The target is a YlxR family protein from the Terrabacteria group. The site considered here is mostly helical, with small and hydrophobic side chains lying among arginines and a histidine, and it includes a loop whose backbone is open to hydrogen bonding.

Target sequence: MAPRTGPERTCVGCRTSGSKLDLIRIVRTPHGEVRVDATGRAPGRGAYVHADRACATAAIAHGSLARSLRVGLRAEEAARLGNEIEREIERDVRR

The binder is a nanobody, which starts as: QVQLVESGGGLVQPGGSLRLSCAASGFTIKNDFMTWVRQAPGKGPEWIATILTNGNTAYDDSTKGRFTISRDNAKNTLYLQMTSLKPEDTALYYCAKHDVFFGPDASRFGPYRGPGTQVTVSS

The two are predicted to dock like this:
Amino acid sequence: MAPRTGPERTCVGCRTSGSKLDLIRIVRTPHGEVRVDATGRAPGRGAYVHADRACATAAIAHGSLARSLRVGLRAEEAARLGNEIEREIERDVRR
Amino acid sequence: QVQLVESGGGLVQPGGSLRLSCAASGFTIKNDFMTWVRQAPGKGPEWIATILTNGNTAYDDSTKGRFTISRDNAKNTLYLQMTSLKPEDTALYYCAKHDVFFGPDASRFGPYRGPGTQVTVSS
């Protein structure tokens, strides 16, 4: 029986599935910007990672996040995204 | 010119330990993502661990808890501490850095890597 927490998504870092409520959405906007989507509803192509440093790090390090979003990321862009995800993880913990 | 040179490999018995080093030149490892990869004969490359610019690390499940990635920014050197080594850890180990991550054709290990250091785990 599917839970009411919504559809499952696969974390591109660890490749295990979870509820969308347990995942951080990363979006490639229509203009090509890659950022954390705190709403879960921003327009654009999305990818998901667990709110966990290991999963976020793996997704960036493997290139699986860039591949899932079908976008090239320079190392500088990937570093900024990593910091943004870290801030979102910290917000989750404080809640 | 980016150069990466690995060292510290060798023959070790099962259960043993080794520390691999990766000396980097031509860039500052603190400012990039650094990765250890291994490749056994006849197999494709296997990701082991990565350390990000902020110090966060991620590990492949097969080596988690046994291997530790770290760096010494003053020496511009990346390390892989390996413990509880098993025969299946036998491989050529090399480090890599990533400048750019591109779609499906991008190397997950980056365009810059060293020649590797051989680790052989055998009695």

Residues are numbered sequentially along each chain, not by an antibody scheme. All structures and effects described here come from computational assessment of the interface, and none from experiment.

In the starting design, F33 of CDR1 rests against target I60, A78 and A79. In CDR2, T50, L52 and A58 cover target T57, A58 and A61, while framework W47 and CDR3 residue R108 meet target H62. CDR3 also forms main-chain hydrogen bonds, from D99 to target A75 and from F101 to target L73. Each variant is made from the incumbent, the best design so far, and compared with it.

The first swap, A58N in CDR2, is expected to reduce affinity sharply. The binder's alanine fits against target T57 and A58, whereas the variant cannot be placed on the target with confidence. A larger, polar amide may find too little room against this helix.

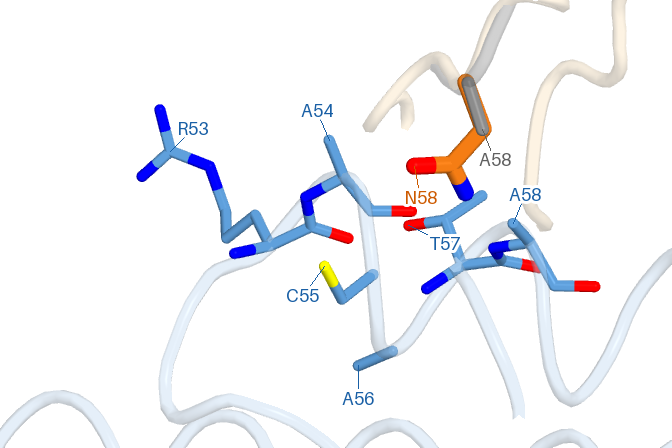
Binder A58N, laid onto the earlier pose near target R53, A54, T57 and A58, with the old side chain gray, the new one orange and target residues blue. Throughout, dashed lines are the polar contacts of just the one model drawn; the description keeps to bonds found in a majority of the models.

One position earlier in the binder, T57A leaves predicted affinity about the same. Threonine and alanine both just graze target T57, so the hydroxyl appears dispensable. Binder L52 gains contact with target I60, but the swap is not kept.

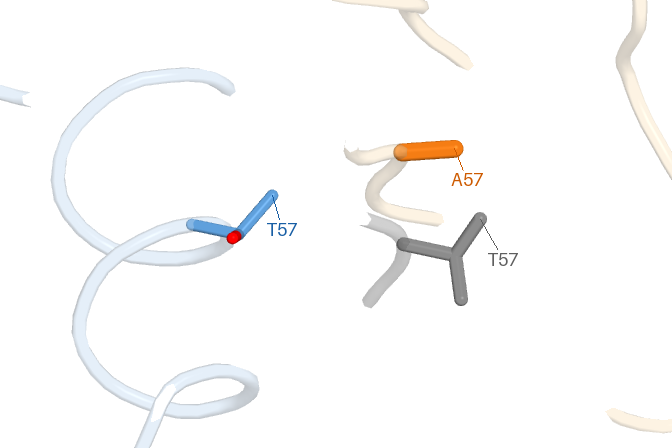
Binder T57A beside the target's own T57.

Pairing T53F in CDR2 with H98L in CDR3 is expected to reduce affinity greatly. Originally, T53 brushes target A79 and H98 brushes target A61 and A75; the variant yields no reliable complex. Either the added ring or the loss of a polar group could be responsible.

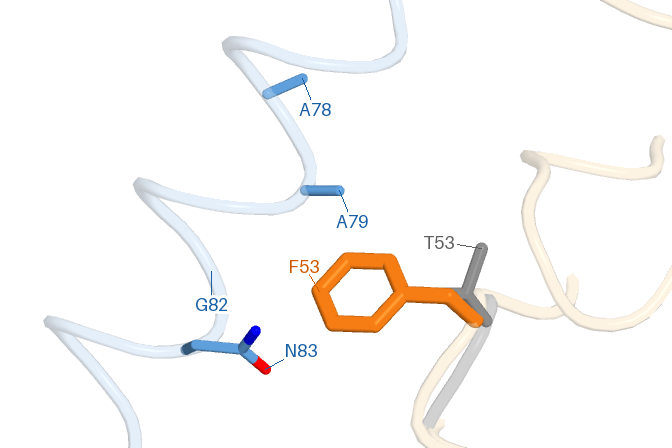
T53F near target A78, A79, G82 and N83.

A large reduction in affinity is predicted for N54K in CDR2. The asparagine only skims target N83, yet with lysine the binding mode becomes uncertain. So slight a contact does not explain the loss, although added positive charge may suit this arginine-rich target poorly.

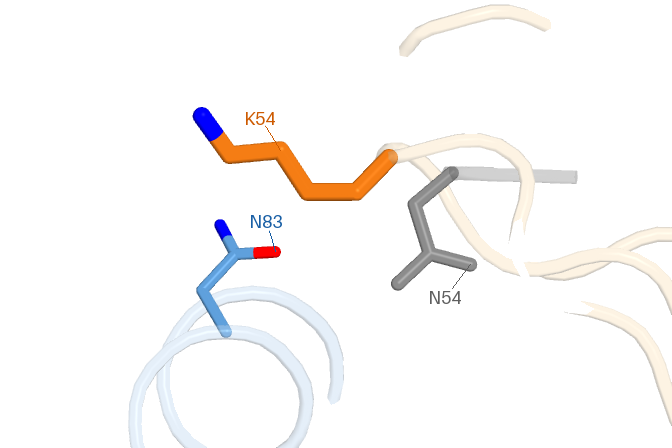
N54K beside target N83.

The CDR3 swaps V100I, F101L and P104M together are expected to reduce affinity severely. In the incumbent, the F101 ring lies against target G63, L73 and A78, while V100 lightly touches target L73 and R74, and P104 target R67. No dependable arrangement emerges for the variant. All the new side chains are hydrophobic, which suggests that this property alone is not enough here.

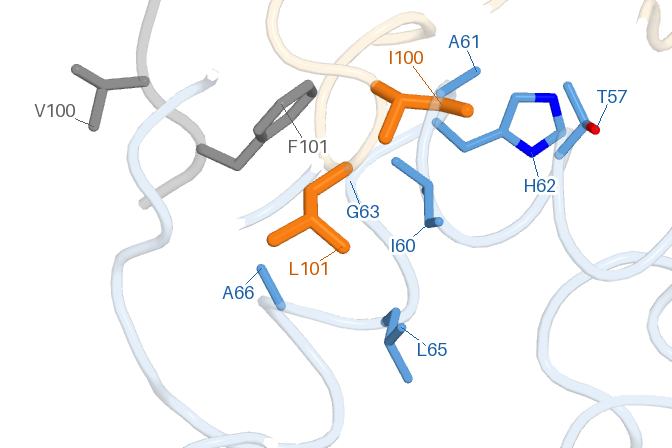
F101L and V100I, laid onto the earlier pose near target I60, A61, H62, G63 and A66.

With V100E and F101I, expected affinity hardly changes. Isoleucine trades the ring's contacts for one with target A61 and preserves the main-chain bond to target L73. The glutamate passes close to target R74 without forming a salt bridge. The starting design remains the incumbent.

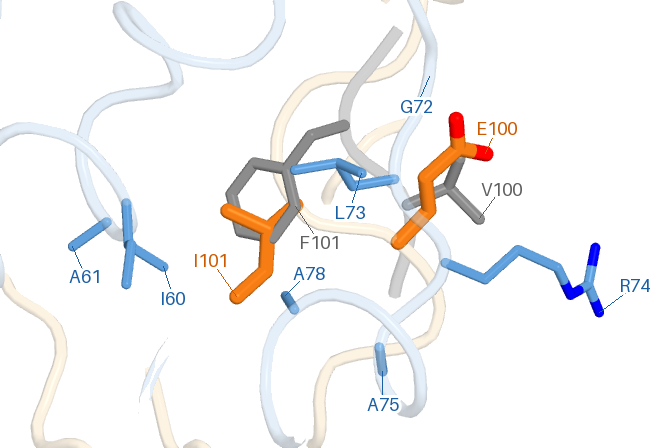
F101I and V100E with target A61, G72, L73, R74 and A75.

Changing CDR2 through L52T, N56L and A58V is expected to reduce affinity markedly. Beforehand, binder L52 and A58 lean on target T57, and N56 hydrogen-bonds to target E86; afterwards, no convincing complex is found. Leucine cannot supply that side-chain bond and valine may crowd the helix, but the effects cannot be separated.

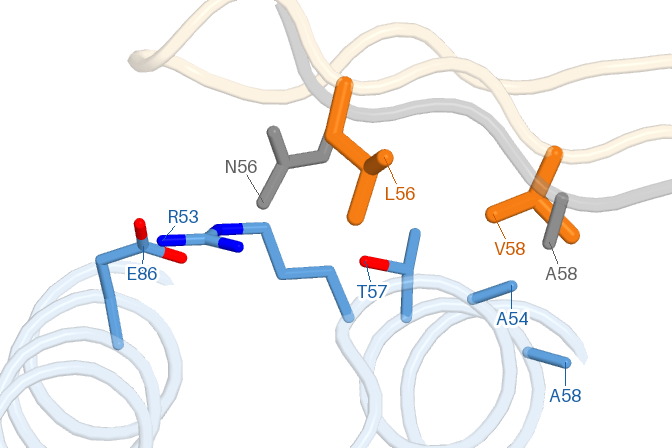
Binder A58V and N56L near target R53, T57, A58 and E86.

F101V has no appreciable effect on predicted affinity and is set aside. The short valine gives up the ring's packing and only just reaches target G72 and L73, while binder L52 picks up target I60. An aromatic group seems unnecessary at position 101.

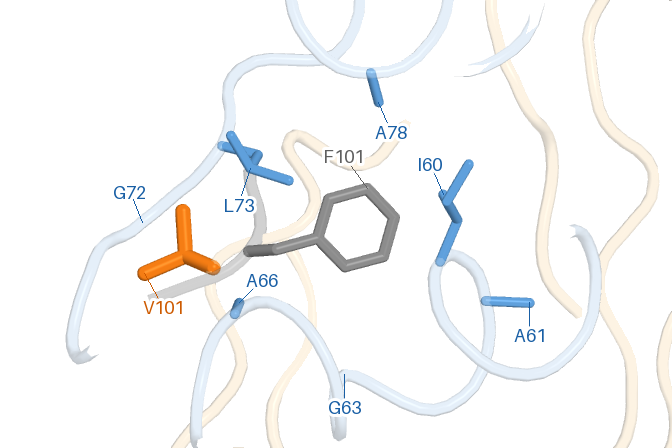
F101V among target I60, G63, G72, L73 and A78.

The variant carrying N54S, F101H and R108L is expected to reduce affinity substantially. It alters a marginal contact with target N83, the ring against target L73 and the arginine against target H62. With no trustworthy model of the new complex, the loss cannot be traced to any one of them.

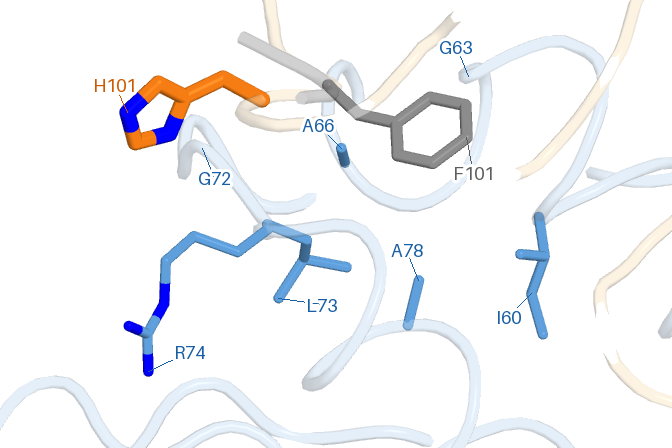
F101H near target I60, G63, L73 and A78.

At P104 in CDR3, the swap P104G is predicted to be roughly neutral for affinity. Both residues make only glancing contact with target R67, and the loop apparently tolerates the freer backbone. The incumbent stands.

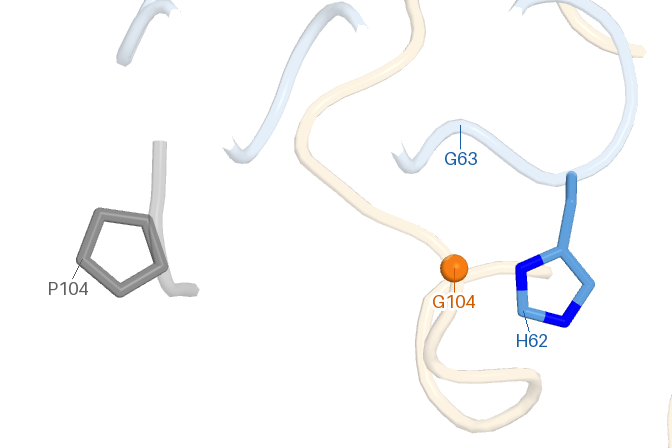
P104G near target H62 and G63, with the old binder laid onto the new pose.

Taken alone, F101H leaves expected affinity much as it is. Histidine keeps the main-chain bond to target L73, rests on target A61 and hydrogen-bonds to that residue's backbone. The swap is not adopted, but it implies that the earlier triple variant suffers from N54S, R108L or the combination.

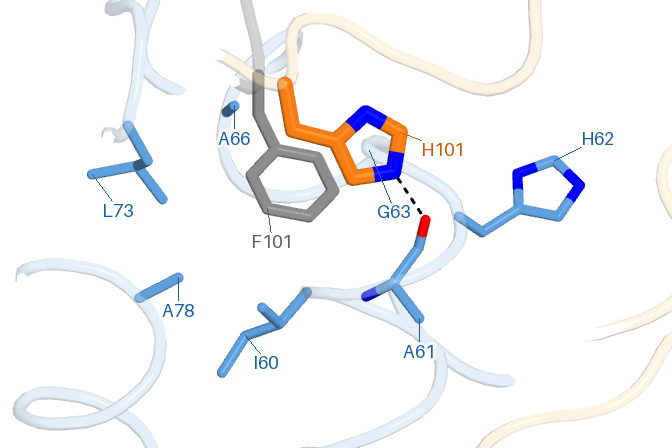
F101H with target I60, A61, H62 and L73.

F101I by itself is expected to enhance affinity, and this variant becomes the incumbent. The bond to target L73 survives, although the ring's packing goes. The gains lie elsewhere: V100 settles against target G72, P104 meets target H62, and F33 shifts from target A79 to A75. Isoleucine may have a size and shape that let its neighbours seat more closely, a benefit not seen with valine or histidine. Since the same swap brings no gain alongside V100E, that glutamate appears to cancel the advantage.

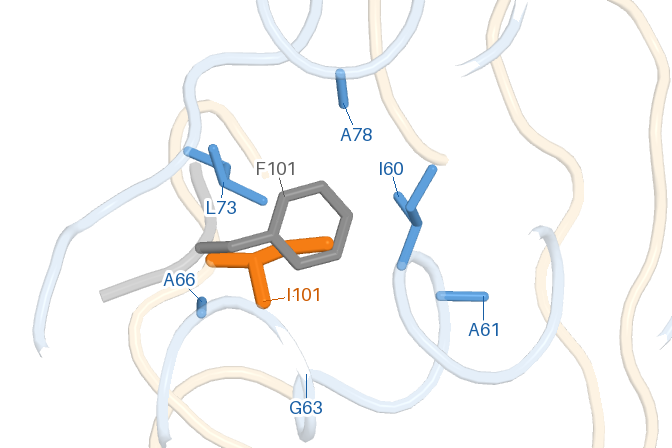
F101I among target I60, A61, G63, A66, L73 and A78.

On this new background, P104G makes little difference to predicted affinity. Proline now lies against target H62 and R67, whereas glycine retains only a light touch on R67. Those contacts seem to contribute little on balance, and proline stays.

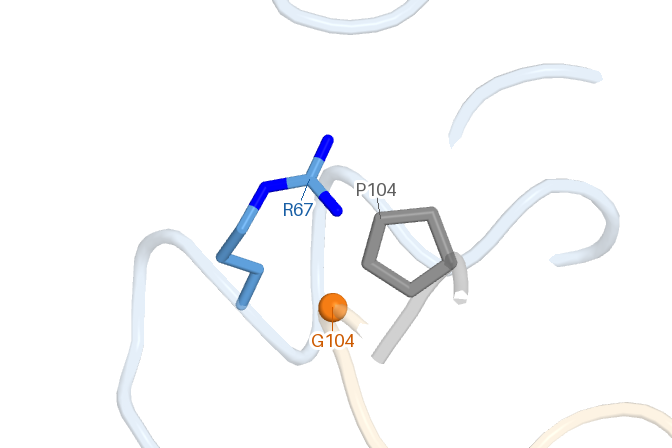
P104G beside target R67, with the old binder laid onto the new pose.

Combining binder T57A with the CDR3 swaps F102T and F109W is expected to enhance affinity, and all three are carried forward. Where F102 presses on target G72, threonine lies loosely among target G63, A66, R67, V71 and G72, and binder D99 gains a salt bridge to target R74. Position 57 still grazes target T57, and neither ring at 109 makes a lasting target contact. The smaller residue at 102 may help CDR3 settle, but an indirect effect of the tryptophan is also possible.

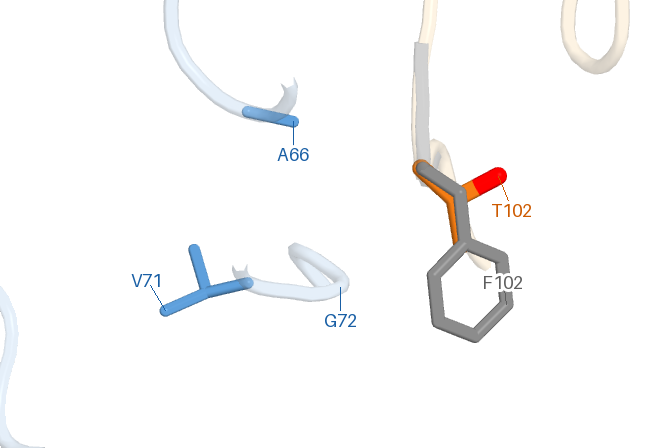
F102T near target A66, V71 and G72.

A steep reduction in affinity is expected from D32S in CDR1 together with V100E and I101F. Serine loses a faint contact with target A75, and glutamate gives up valine's close fit along target G72, L73 and R74. The restored ring reaches target L73 and A78, but F33 moves off target R74 and A75, and the D99 salt bridge breaks. This agrees with the earlier preference for V100 and I101, though no swap is isolated.

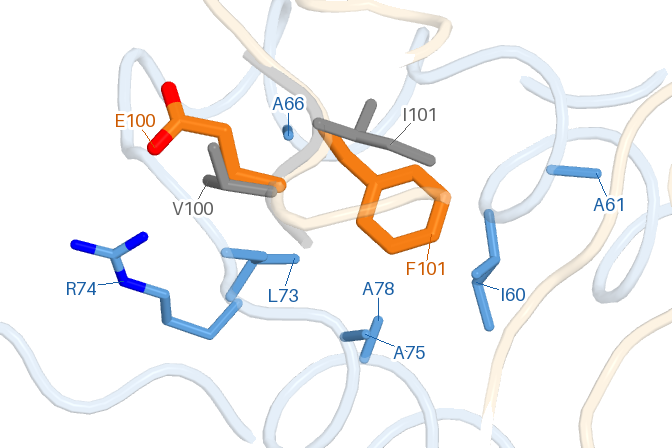
I101F and V100E with target A61, L73, R74, A75 and A78.

D32Y in CDR1 and S107L in CDR3 are jointly expected to enhance affinity, and both pass into the incumbent. Tyrosine, like aspartate, only brushes target A75. Leucine reaches target H62, where serine has no stable contact, and T50 gains a hydrogen bond to the backbone of target A61. Nonpolar cover for the histidine ring is a plausible benefit, although D32Y may share the credit. The gain comes despite the loss of the D99 salt bridge and of contacts from L52 to target T57 and N56 to target R53.

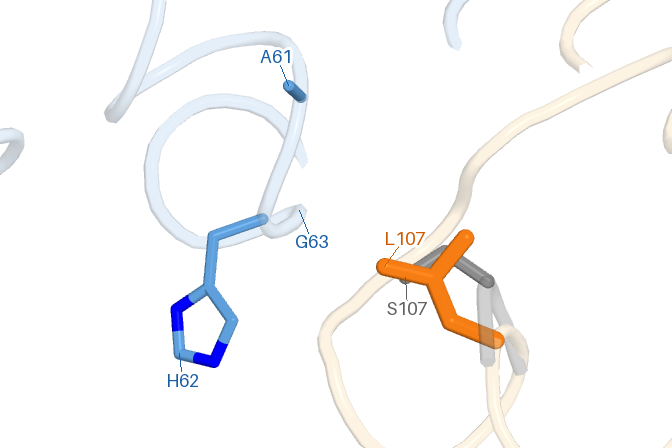
S107L beside target A61, H62 and G63.

Introducing V100Q with L107A is expected to reduce affinity, so neither is retained. Glutamine keeps target G72 and R74 but loses L73, alanine scarcely reaches target H62, and the T50 hydrogen bond disappears. Both swaps remove nonpolar contact, and either could account for the decline.

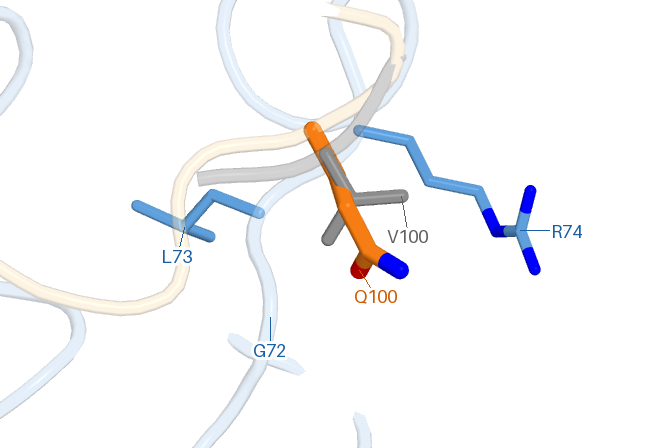
V100Q along target G72, L73 and R74.

In CDR1, N31E leaves predicted affinity essentially unchanged and is not taken up. Both side chains sit at the rim, in slight contact with target A75, and the new charge finds no partner.

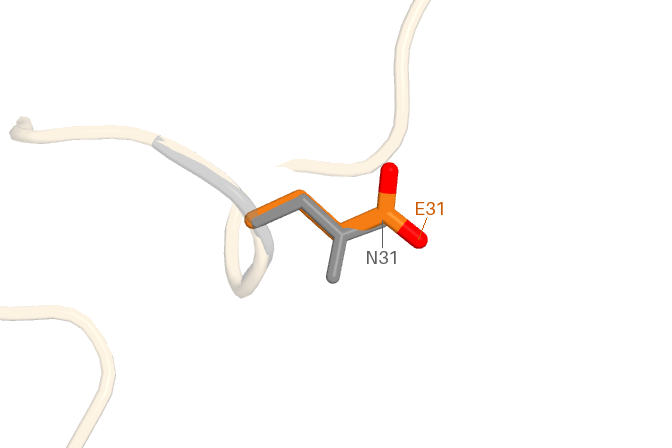
N31E, with no target residue close enough to be drawn.

The best design overall carries D32Y, T57A, F101I, F102T, S107L and F109W. Its interface is modelled with confidence, and the swaps together are expected to enhance affinity greatly over the start.

Final sequence: QVQLVESGGGLVQPGGSLRLSCAASGFTIKNYFMTWVRQAPGKGPEWIATILTNGNAAYDDSTKGRFTISRDNAKNTLYLQMTSLKPEDTALYYCAKHDVITGPDALRWGPYRGPGTQVTVSS

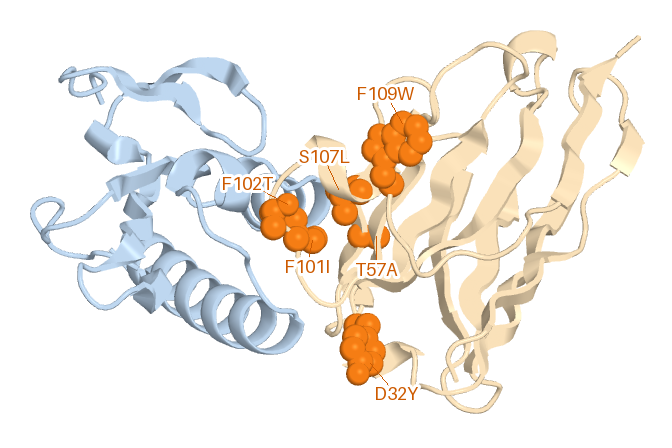
The whole final complex, with the target pale blue, the binder pale orange and the side chains that differ from the start as orange spheres.

The predictions favor a binder whose CDR3 pairs with the target's backbone, with D99 bonding to target A75, I101 to target L73 and T102 to target R67. Around these bonds they prefer compact, branched hydrophobic side chains: valine at 100, lying along target G72 to R74, and isoleucine at 101. The binder's aromatic F33 covers target L73 to A75 and A78, while W47, P104 and L107 give target H62 a nonpolar surround. CDR2 follows the helix, with T50 bonding to target A61, L52 against target I60 and A61, and a small alanine at binder position 58.

The same predictions argue against asparagine at binder position 58, lysine at 54 and glutamate at 100. Less certainly, since the evidence comes from combined swaps, they discourage glutamine at 100, a shorter side chain at 107 and broad changes to the contact face of CDR2. Binder positions 31, 57 and 104 tolerate the single swaps tried, and a salt bridge to target R74 appears optional.